The starting design is a 124-residue nanobody (VHH), modelled against a largely helical surface of its target, a DUF721 domain-containing protein from Chlorobium. Every structure and every effect on binding described here is predicted by computation rather than measured.

Target sequence: MKKEISRQKKDPRHIALIVEEVCDRLGMTEACEQYKALQSWKDIVGDTIAAQTTIERLTQGQLHVRVKNSVWRMELNFRKKELAEKMNSLSGTTVVREIIFR

Starting nanobody: EVQLVESGGGLVQPGGSLRLSCAASGFTFSSSDYIGWVRRAPGKGEELVARINLGDGDTSYADSVKGRFTISADISKNTAYLQMNSLRVEDTAVYYCAKGFLVPGTHFSLINYWGQGTLVTVSS

Predicted complex (target, then binder):
């Protein structure tokens, strides 16, 4: 019998629901979609890769990500289309049209 | 000592073909390995152009070479290959064979060894 080791539940889901409700209430749809997309980065790449990266901006569909070393940059750039698609899928948006790794 | 030795580079005209080989020594290719080809054009950074998962044979390519380059491996000969067709001037680079592994807890691979490279010059 295989047991799945669950992560201890943090209350980020309740915070995310509150943020979504506030964004909808304030009519800030574009900013909230960008916030949701940016939150997905760590979930998609994991802690190890997130620690090697810094999201600098998301403007006009371009996500700019600085990467600390060239080996990680090469791997991430190789998969940049997949990463953009995953970010949009997880956030339920189309805000990331391309990722620029530098 | 772990070693990857590339061969098969040379001078070729645009539209031509070359086949690169990568012989591994000091270790044996295994089903847990990824083998890739990285190129460095003059004055440019490194670009991973092709990768093969030795466990299931799955291959992936950079958009810049898709449809023109084919990566393959023969585990029994401890050798990987890159068939390069329809070569263009912008394919001019030093080509390195690289070995990588799956980063634990992720879906990403990292290169941890590469060879000395073999020069490919595409010029008319």
């Amino acid at each position: 019998m295989k047991k799945e080791i669950s992560r201890q539940k943090k209350d980020p889901r309740h915070i995310a629901l509150i943020v979504e409700e506030v964004c909808d209430r304030l009519g800030m749809t574009e900013a909230c979609e960008q916030y949701k997309a940016l939150q997905s980065w760590k979930d998609i790449v994991g802690d190890t890769i997130a620690a090697q990266t810094t999201i600098e901006r998301l403007t006009q569909g371009q996500l700019h990500v600085r990467v600390k070393n060239s080996v990680w940059r090469m791997e991430l750039n190789f998969r940049k289309k997949e990463l953009a698609e995953k970010m949009n899928s997880l956030s339920g948006t189309t805000v990331v049209r391309e990722i620029i790794f530098r | 000592e772990v070693q990857l030795v590339e061969s098969g580079g040379g001078l070729v005209q645009p539209g031509g073909s070359l086949r690169l080989s990568c012989a591994a020594s000091g270790f044996t290719f295994s089903s847990s390995d990824y083998i890739g080809w990285v190129r460095r054009a003059p004055g440019k950074g490194e670009e991973l152009v092709a990768r093969i998962n030795l466990g299931d044979g799955d291959t992936s390519y950079a958009d810049s070479v898709k449809g023109r380059f084919t990566i393959s491996a023969d585990i029994s000969k401890n050798t990987a290959y890159l068939q390069m067709n329809s070569l263009r001037v912008e394919d001019t680079a030093v080509y390195y064979c690289a070995k990588g592994f799956l980063v634990p807890g992720t879906h990403f691979s990292l290169i941890n060894y590469w060879g000395q490279g073999t020069l490919v010059t595409v010029s008319s």

Residues are numbered sequentially along each chain, not by an antibody scheme. The nanobody's CDR3 loop lays Phe108 against target Val45, Ile49, Glu75, Leu76 and Arg79. On either side, the backbones of His107 and Ser109 hydrogen-bond to target Arg79 and Glu75, respectively, while Val103 and Leu110 meet target Trp72. From CDR2, Arg51 forms a salt bridge with target Glu75. The nanobody's framework also takes part, resting on target Met74 and Phe78 and pairing Asp63 with target Lys81. Each variant is made from, and compared with, the best nanobody so far, called the working design.

The first variant, Phe108→Leu, replaces the ring that lies among target Val45, Ile49, Glu75, Leu76 and Arg79. The result is a predicted loss. The nanobody can no longer be placed reliably, perhaps because this design leans on the larger side chain as an anchor.

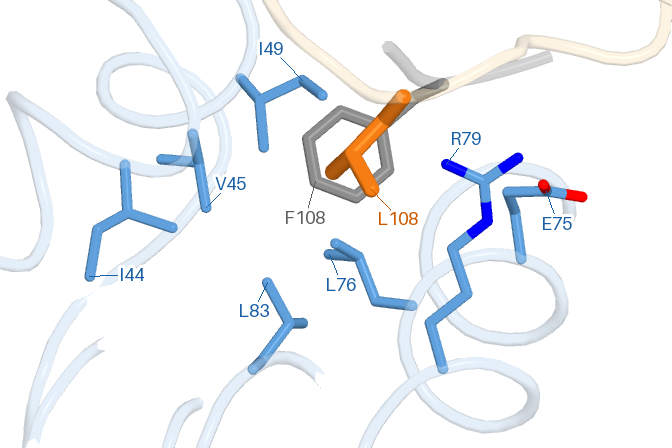
Phe108→Leu, with the old side chain gray, the new one orange, and target residues including Val45, Ile49 and Leu76 blue. The close-ups each come from a single predicted structure, whose polar contacts are dashed; the text counts only contacts that most of the models share.

Ser109→Val changes a residue whose contact is a backbone hydrogen bond to target Glu75. It brings a large predicted gain and becomes the working design. Valine makes the same bond and nothing new, so contacts do not explain the improvement. One possibility is that its β-branched side chain, which forks right beside the backbone, steadies the loop in a shape suited to that bond.

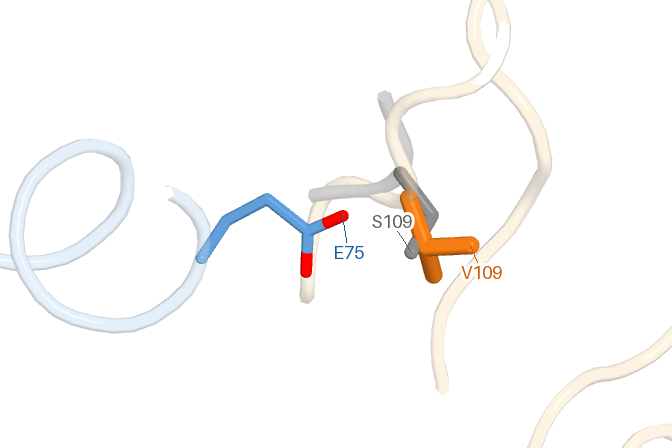
Ser109→Val beside target Glu75.

With Val109 in place, Phe108→Leu is tried again. Here the ring touches target Val45, Ile49, Trp72, Glu75, Arg79 and Leu83. A large predicted loss follows. Leucine reaches only target Ile49, Glu75 and Arg79, which suggests that in this loop it leaves much of the hydrophobic patch uncovered.

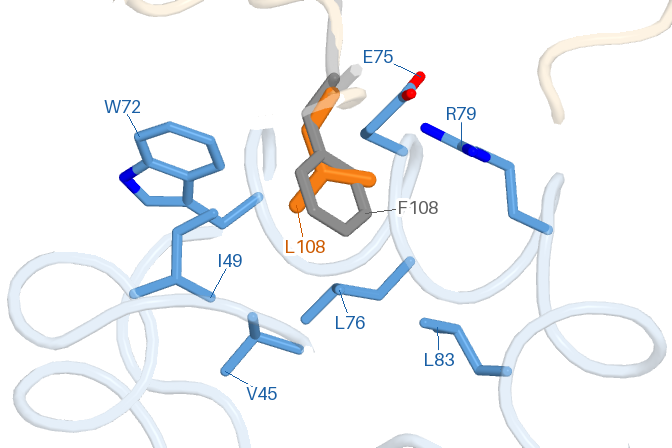
Phe108→Leu among target Val45, Ile49, Trp72, Arg79 and Leu83.

Pro104→Phe alters a CDR3 residue that has no lasting contact with the target. The predicted loss is large, and the model settles on no dependable arrangement. Proline restricts the backbone, so it may help shape the loop in a way that phenylalanine cannot.

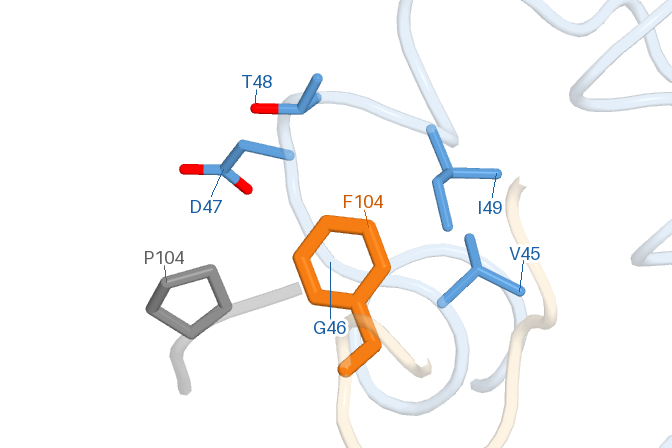
Pro104→Phe, overlaid on the working design's pose, near target Val45, Asp47 and Ile49.

Val109→Ile adds a carbon to the residue whose backbone bonds to target Glu75. Predicted binding is essentially unchanged, and the working design keeps valine. The hydrogen bond persists, and since isoleucine is also β-branched, the tie fits the idea that this position influences loop shape.

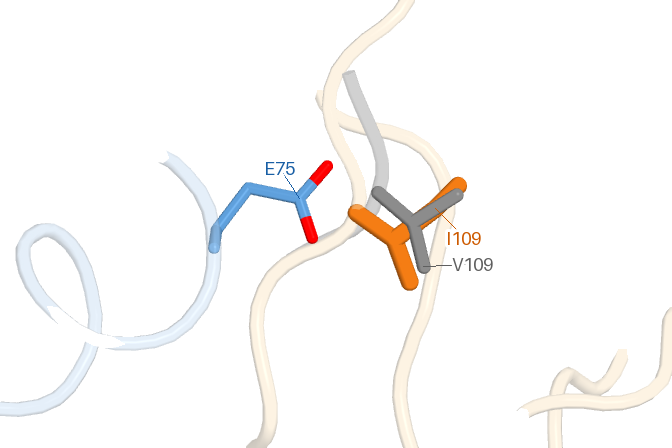
Val109→Ile next to target Glu75.

Arg51→His + Val109→Tyr edits two loops together. Arg51 pairs with target Glu75, leans on target Phe78 and lies near the like charge of target Arg79, while Val109 supplies its backbone bond to that same glutamate. Together the swaps give a large predicted loss. No trustworthy pose emerges. Losing the salt bridge or introducing a bulky ring could each be responsible, and the variant cannot separate them.

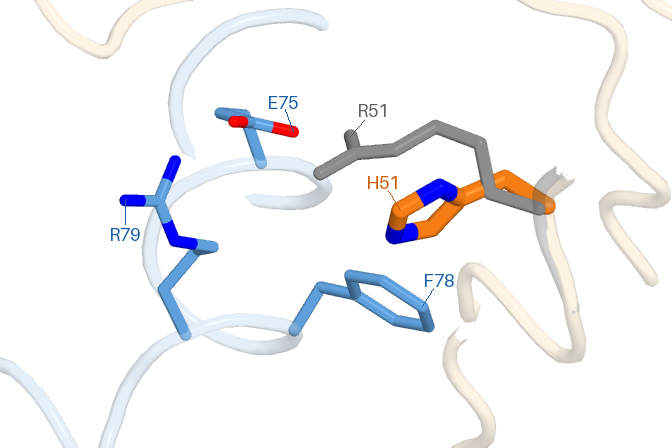
Arg51→His, superimposed on the working design's pose, with target Glu75, Phe78 and Arg79.

Phe108→Arg puts a positive charge where the ring meets target Val45, Ile49, Trp72, Glu75, Arg79 and Leu83. This produces a large predicted loss. The nanobody's placement becomes uncertain, plausibly because a charge is costly to bury among hydrophobic side chains and beside another arginine, even with a glutamate nearby.

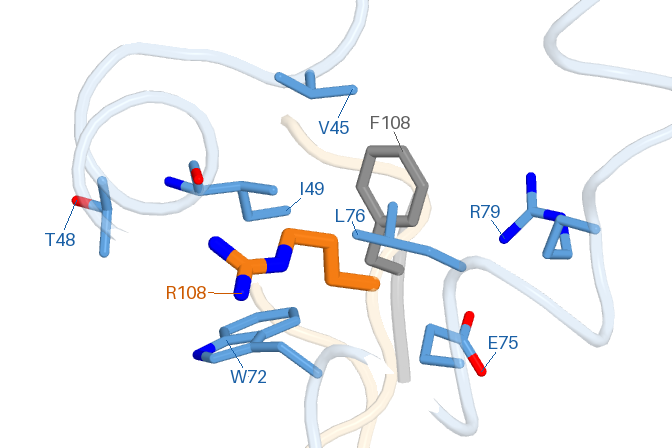
Phe108→Arg, laid over the working design's pose, amid target Val45, Ile49, Glu75 and Arg79.

Phe108→Leu + Leu110→Gln replaces the same ring along with a leucine that rests on target Val71 and Trp72. The pair yields a predicted gain, and both swaps enter the working design. Leu108 now touches target Val45, Ile49, Glu75, Leu76 and Arg79, and Gln110 stays against target Trp72. Elsewhere, nanobody His107 gains hydrogen bonds to target Glu82 and Lys86, and framework Leu48 reaches target Met74. Because Phe108→Leu alone is a large predicted loss from the same parent, Gln110 makes the difference in this pairing. It may let the loop settle so that leucine fits, though its effect alone is untested.

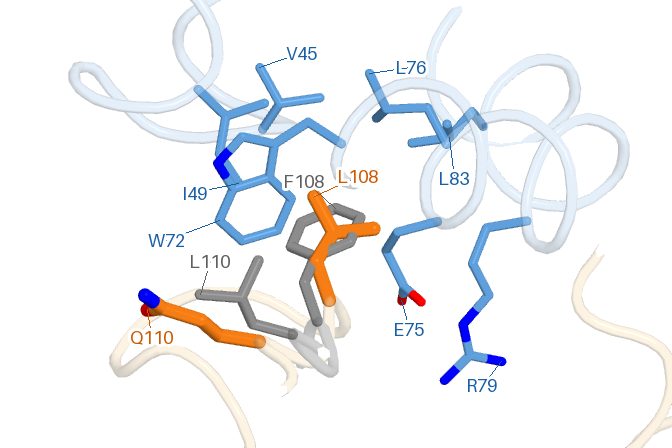
Phe108→Leu + Leu110→Gln against target Val45, Ile49, Trp72 and Leu76.

His107→Ile exchanges the side chain that hydrogen-bonds to target Glu82 and Lys86, at a position whose backbone bonds to target Arg79. The outcome is a predicted gain, and Ile107 is carried forward. The backbone bond survives, and isoleucine nestles against target Arg79, Glu82, Leu83 and Lys86. Charged residues have hydrocarbon stems, and covering those along with a leucine is probably worth more here than hydrogen bonds that compete with water.

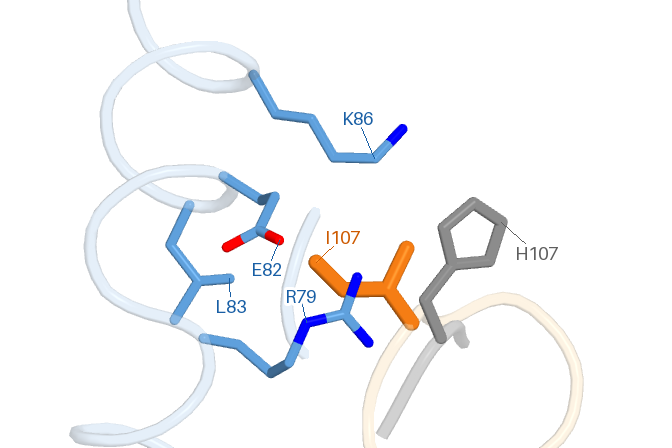
His107→Ile facing target Arg79, Glu82, Leu83 and Lys86.

Leu108→Val shortens the side chain lying against target Val45, Ile49, Glu75, Leu76 and Arg79. A loss is predicted. Valine picks up target Trp72 but gives up target Val45, Leu76 and Arg79, and neighboring Ile107 also stops packing against that arginine. Valine seems too short to span the patch.

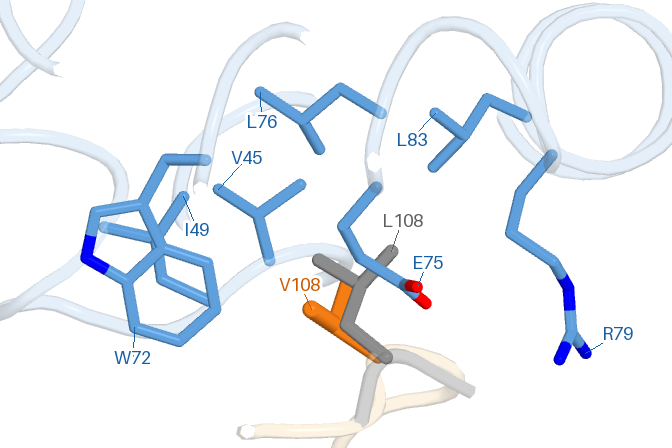
Leu108→Val with target Val45, Ile49, Trp72, Leu76 and Arg79.

Ile107→Gly + Leu108→Phe removes the side chain covering target Arg79, Glu82, Leu83 and Lys86, and returns a ring to the patch around target Val45 and Ile49. The variant shows a large predicted loss. Phe108 adds target Trp72 and Leu83, but Gly107 retains only the backbone bond. Nanobody Thr106 also leaves target Val45, and framework Trp114 shifts from target Val71 to Met74. Lost packing and a looser loop are plausible causes, though this pair alone cannot assign the blame.

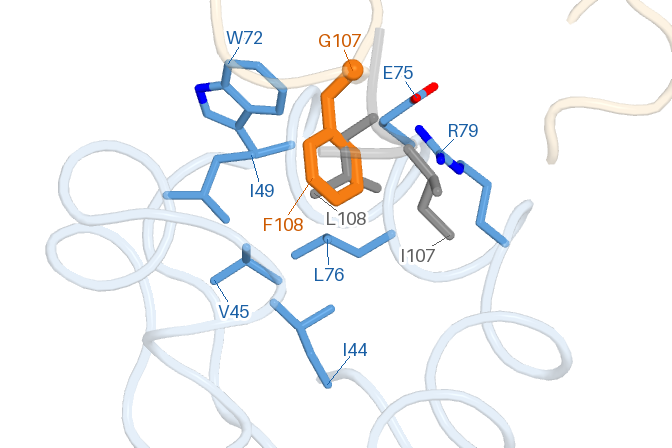
Ile107→Gly + Leu108→Phe near target Val45, Ile49, Trp72 and Arg79.

Val109→Leu + Gln110→Leu changes the residues that bond to target Glu75 and rest on target Trp72, respectively. The model predicts a large loss. It offers no reliable pose to inspect, but the swaps remove both the β-branch and the glutamine that appears to accommodate Leu108, and either could matter.

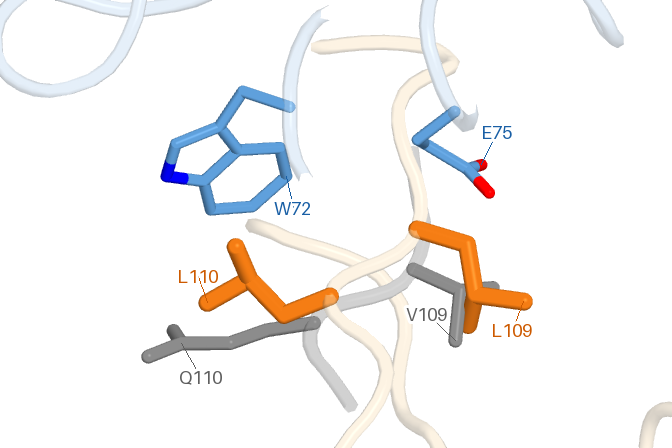
Val109→Leu + Gln110→Leu, overlaid on the working design's pose, by target Trp72 and Glu75.

Leu108→Ile moves the branch point of the side chain touching target Val45, Ile49, Glu75, Leu76 and Arg79. It comes out as a predicted loss. Like valine, isoleucine finds target Trp72 but misses target Val45 and Arg79. Since leucine and isoleucine are the same size, shape is the likely cause.

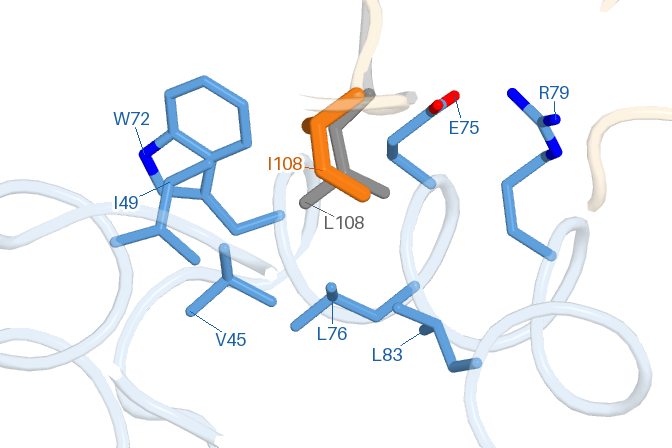
Leu108→Ile among target Val45, Ile49, Trp72, Leu76 and Arg79.

Leu108→Phe + Val109→Ser restores two starting residues, one on the patch around target Ile49 and one at the backbone bond to target Glu75. The predicted loss is large. Ser109 keeps the bond, Phe108 reaches target Leu83 as Ile107 loses it, and nanobody Val103 meets target Trp72. These modest shifts hardly explain so large an effect, but it agrees with the earlier preference for valine over serine.

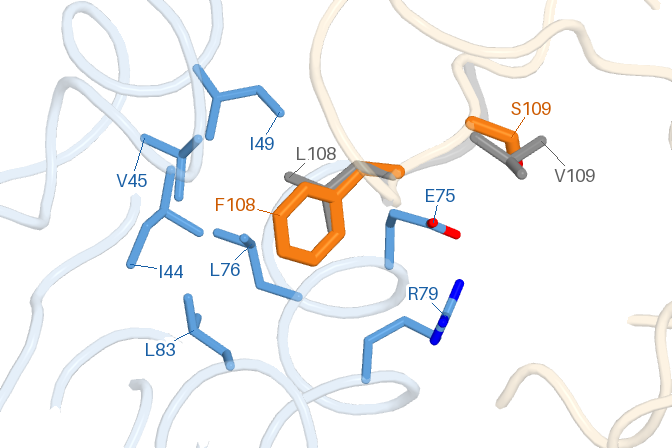
Leu108→Phe + Val109→Ser with target Val45, Ile49, Glu75 and Leu83.

Gly105→Val + Ile111→Phe enlarges two CDR3 residues at the rim of the interface: Gly105 grazes target Ile44, and Ile111 brushes target Val71 and Met74. A large predicted loss results. The complex has no well-defined pose, so the cause is unclear. The loop may need glycine's backbone freedom, or it may lack room for the ring.

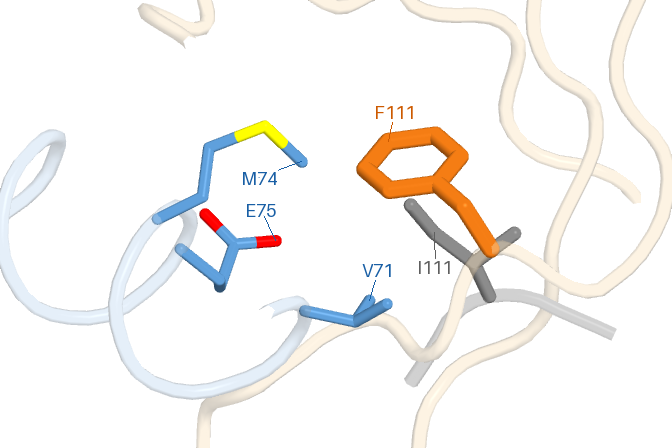
Ile111→Phe beside target Val71, Met74 and Glu75.

Ala50→Tyr + Thr106→Met alters a framework residue that just reaches target Phe78 and a CDR3 residue resting on target Val45. This combination gives a large predicted loss. Tyr50 still only skims target Phe78, while Met106 moves onto target Ile49 and Trp72. Ile107 trades target Leu83 and Lys86 for Val45, Leu108 trades target Val45 for Trp72, and framework Trp114 gains target Met74. The loop appears to be pulled out of its seat, although either swap could contribute.

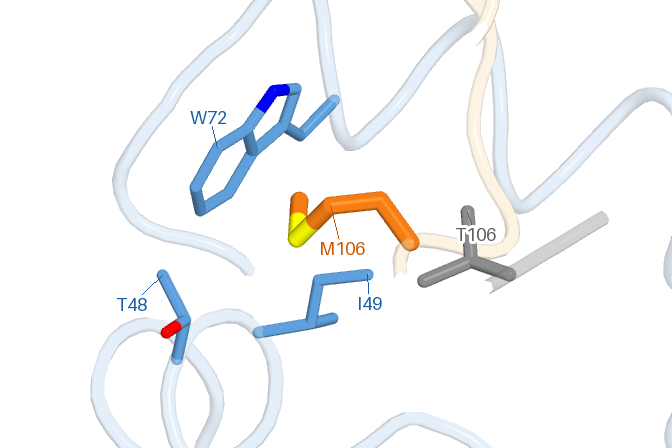
Thr106→Met near target Thr48, Ile49 and Trp72, with the working design overlaid on the variant's pose.

Leu108→Phe on its own tests the ring where leucine contacts target Val45, Ile49, Glu75, Leu76 and Arg79. The result is a predicted loss. Phenylalanine keeps those partners and adds target Leu83, but nanobody Ile107 loses that residue and Thr106 loses target Val45. The ring favored in the earlier loop seems to crowd its neighbors in this one. The loss is smaller than when Gly107 or Ser109 accompanies it, suggesting that each of those swaps carries its own cost.

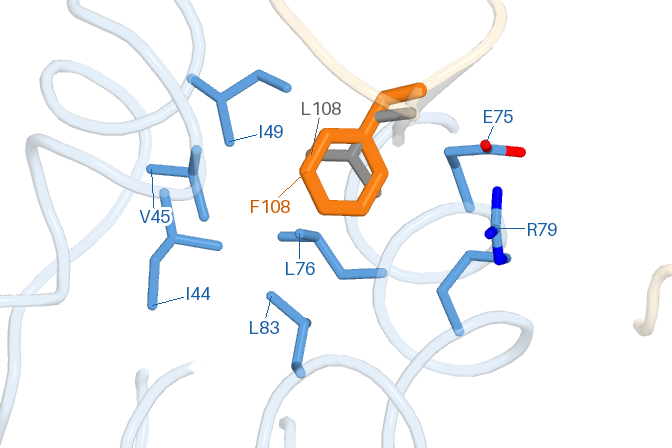
Leu108→Phe against target Val45, Ile49, Leu76 and Leu83.

Val109→Arg places a positive side chain on the residue whose backbone bonds to target Glu75. A large loss is predicted. No convincing pose forms, despite the opposite charge nearby. Long, flexible arginine probably lacks the steadying effect of valine or isoleucine.

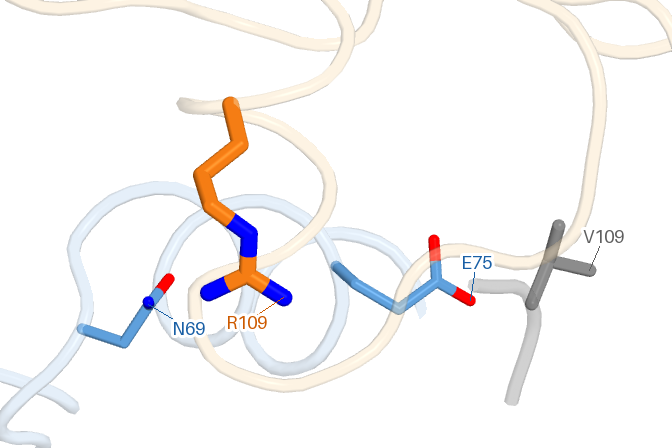
Val109→Arg, superimposed on the working design's pose, near target Asn69 and Glu75.

Thr106→Val replaces a hydroxyl with a methyl group on the residue lying against target Val45. It leads to a predicted loss. Valine keeps that contact, so the contacts leave the result unexplained. The hydroxyl may help by interacting with water or with the loop itself.

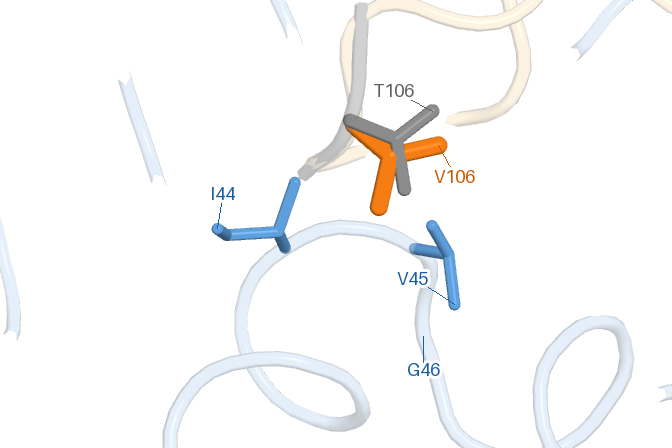
Thr106→Val alongside target Ile44, Val45 and Gly46.

The best design overall carries His107→Ile + Phe108→Leu + Ser109→Val + Leu110→Gln. It shows a large predicted gain over the starting nanobody, and its interface is modelled with confidence.

Final nanobody: EVQLVESGGGLVQPGGSLRLSCAASGFTFSSSDYIGWVRRAPGKGEELVARINLGDGDTSYADSVKGRFTISADISKNTAYLQMNSLRVEDTAVYYCAKGFLVPGTILVQINYWGQGTLVTVSS

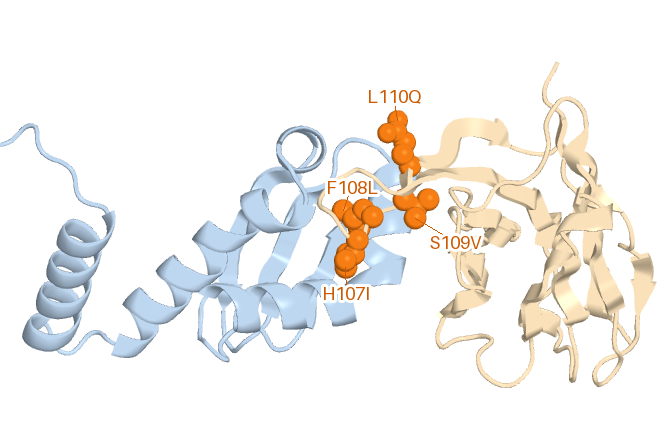
The final complex, with the target pale blue, the nanobody pale orange, and side chains that differ from the start as orange spheres.

Against this target, the predictions favor a CDR3 that combines backbone hydrogen bonds to target Glu75 and Arg79 with closely fitted aliphatic side chains. Nanobody position 107 does best with isoleucine, covering target Leu83 and the stems of the surrounding charged residues. Position 108 needs a hydrophobic side chain that spans target Val45, Ile49 and Leu76: leucine is preferred alongside Ile107 and Gln110, but phenylalanine alongside the original His107 and Leu110, so these positions are best chosen together. Position 109 favors β-branched valine or isoleucine, position 110 glutamine against target Trp72, and position 106 threonine against target Val45. Outside the loop, the favored design keeps the Arg51 salt bridge to target Glu75 and its framework packing on target Val71, Met74 and Phe78.

The predictions argue against arginine at nanobody position 108 or 109, β-branching at 108, serine at 109, glycine at 107 and phenylalanine in place of Pro104. Extra bulk at the rim also fares poorly, though it is tested only in paired swaps. A new contact is most promising when it leaves the neighboring residues' contacts intact.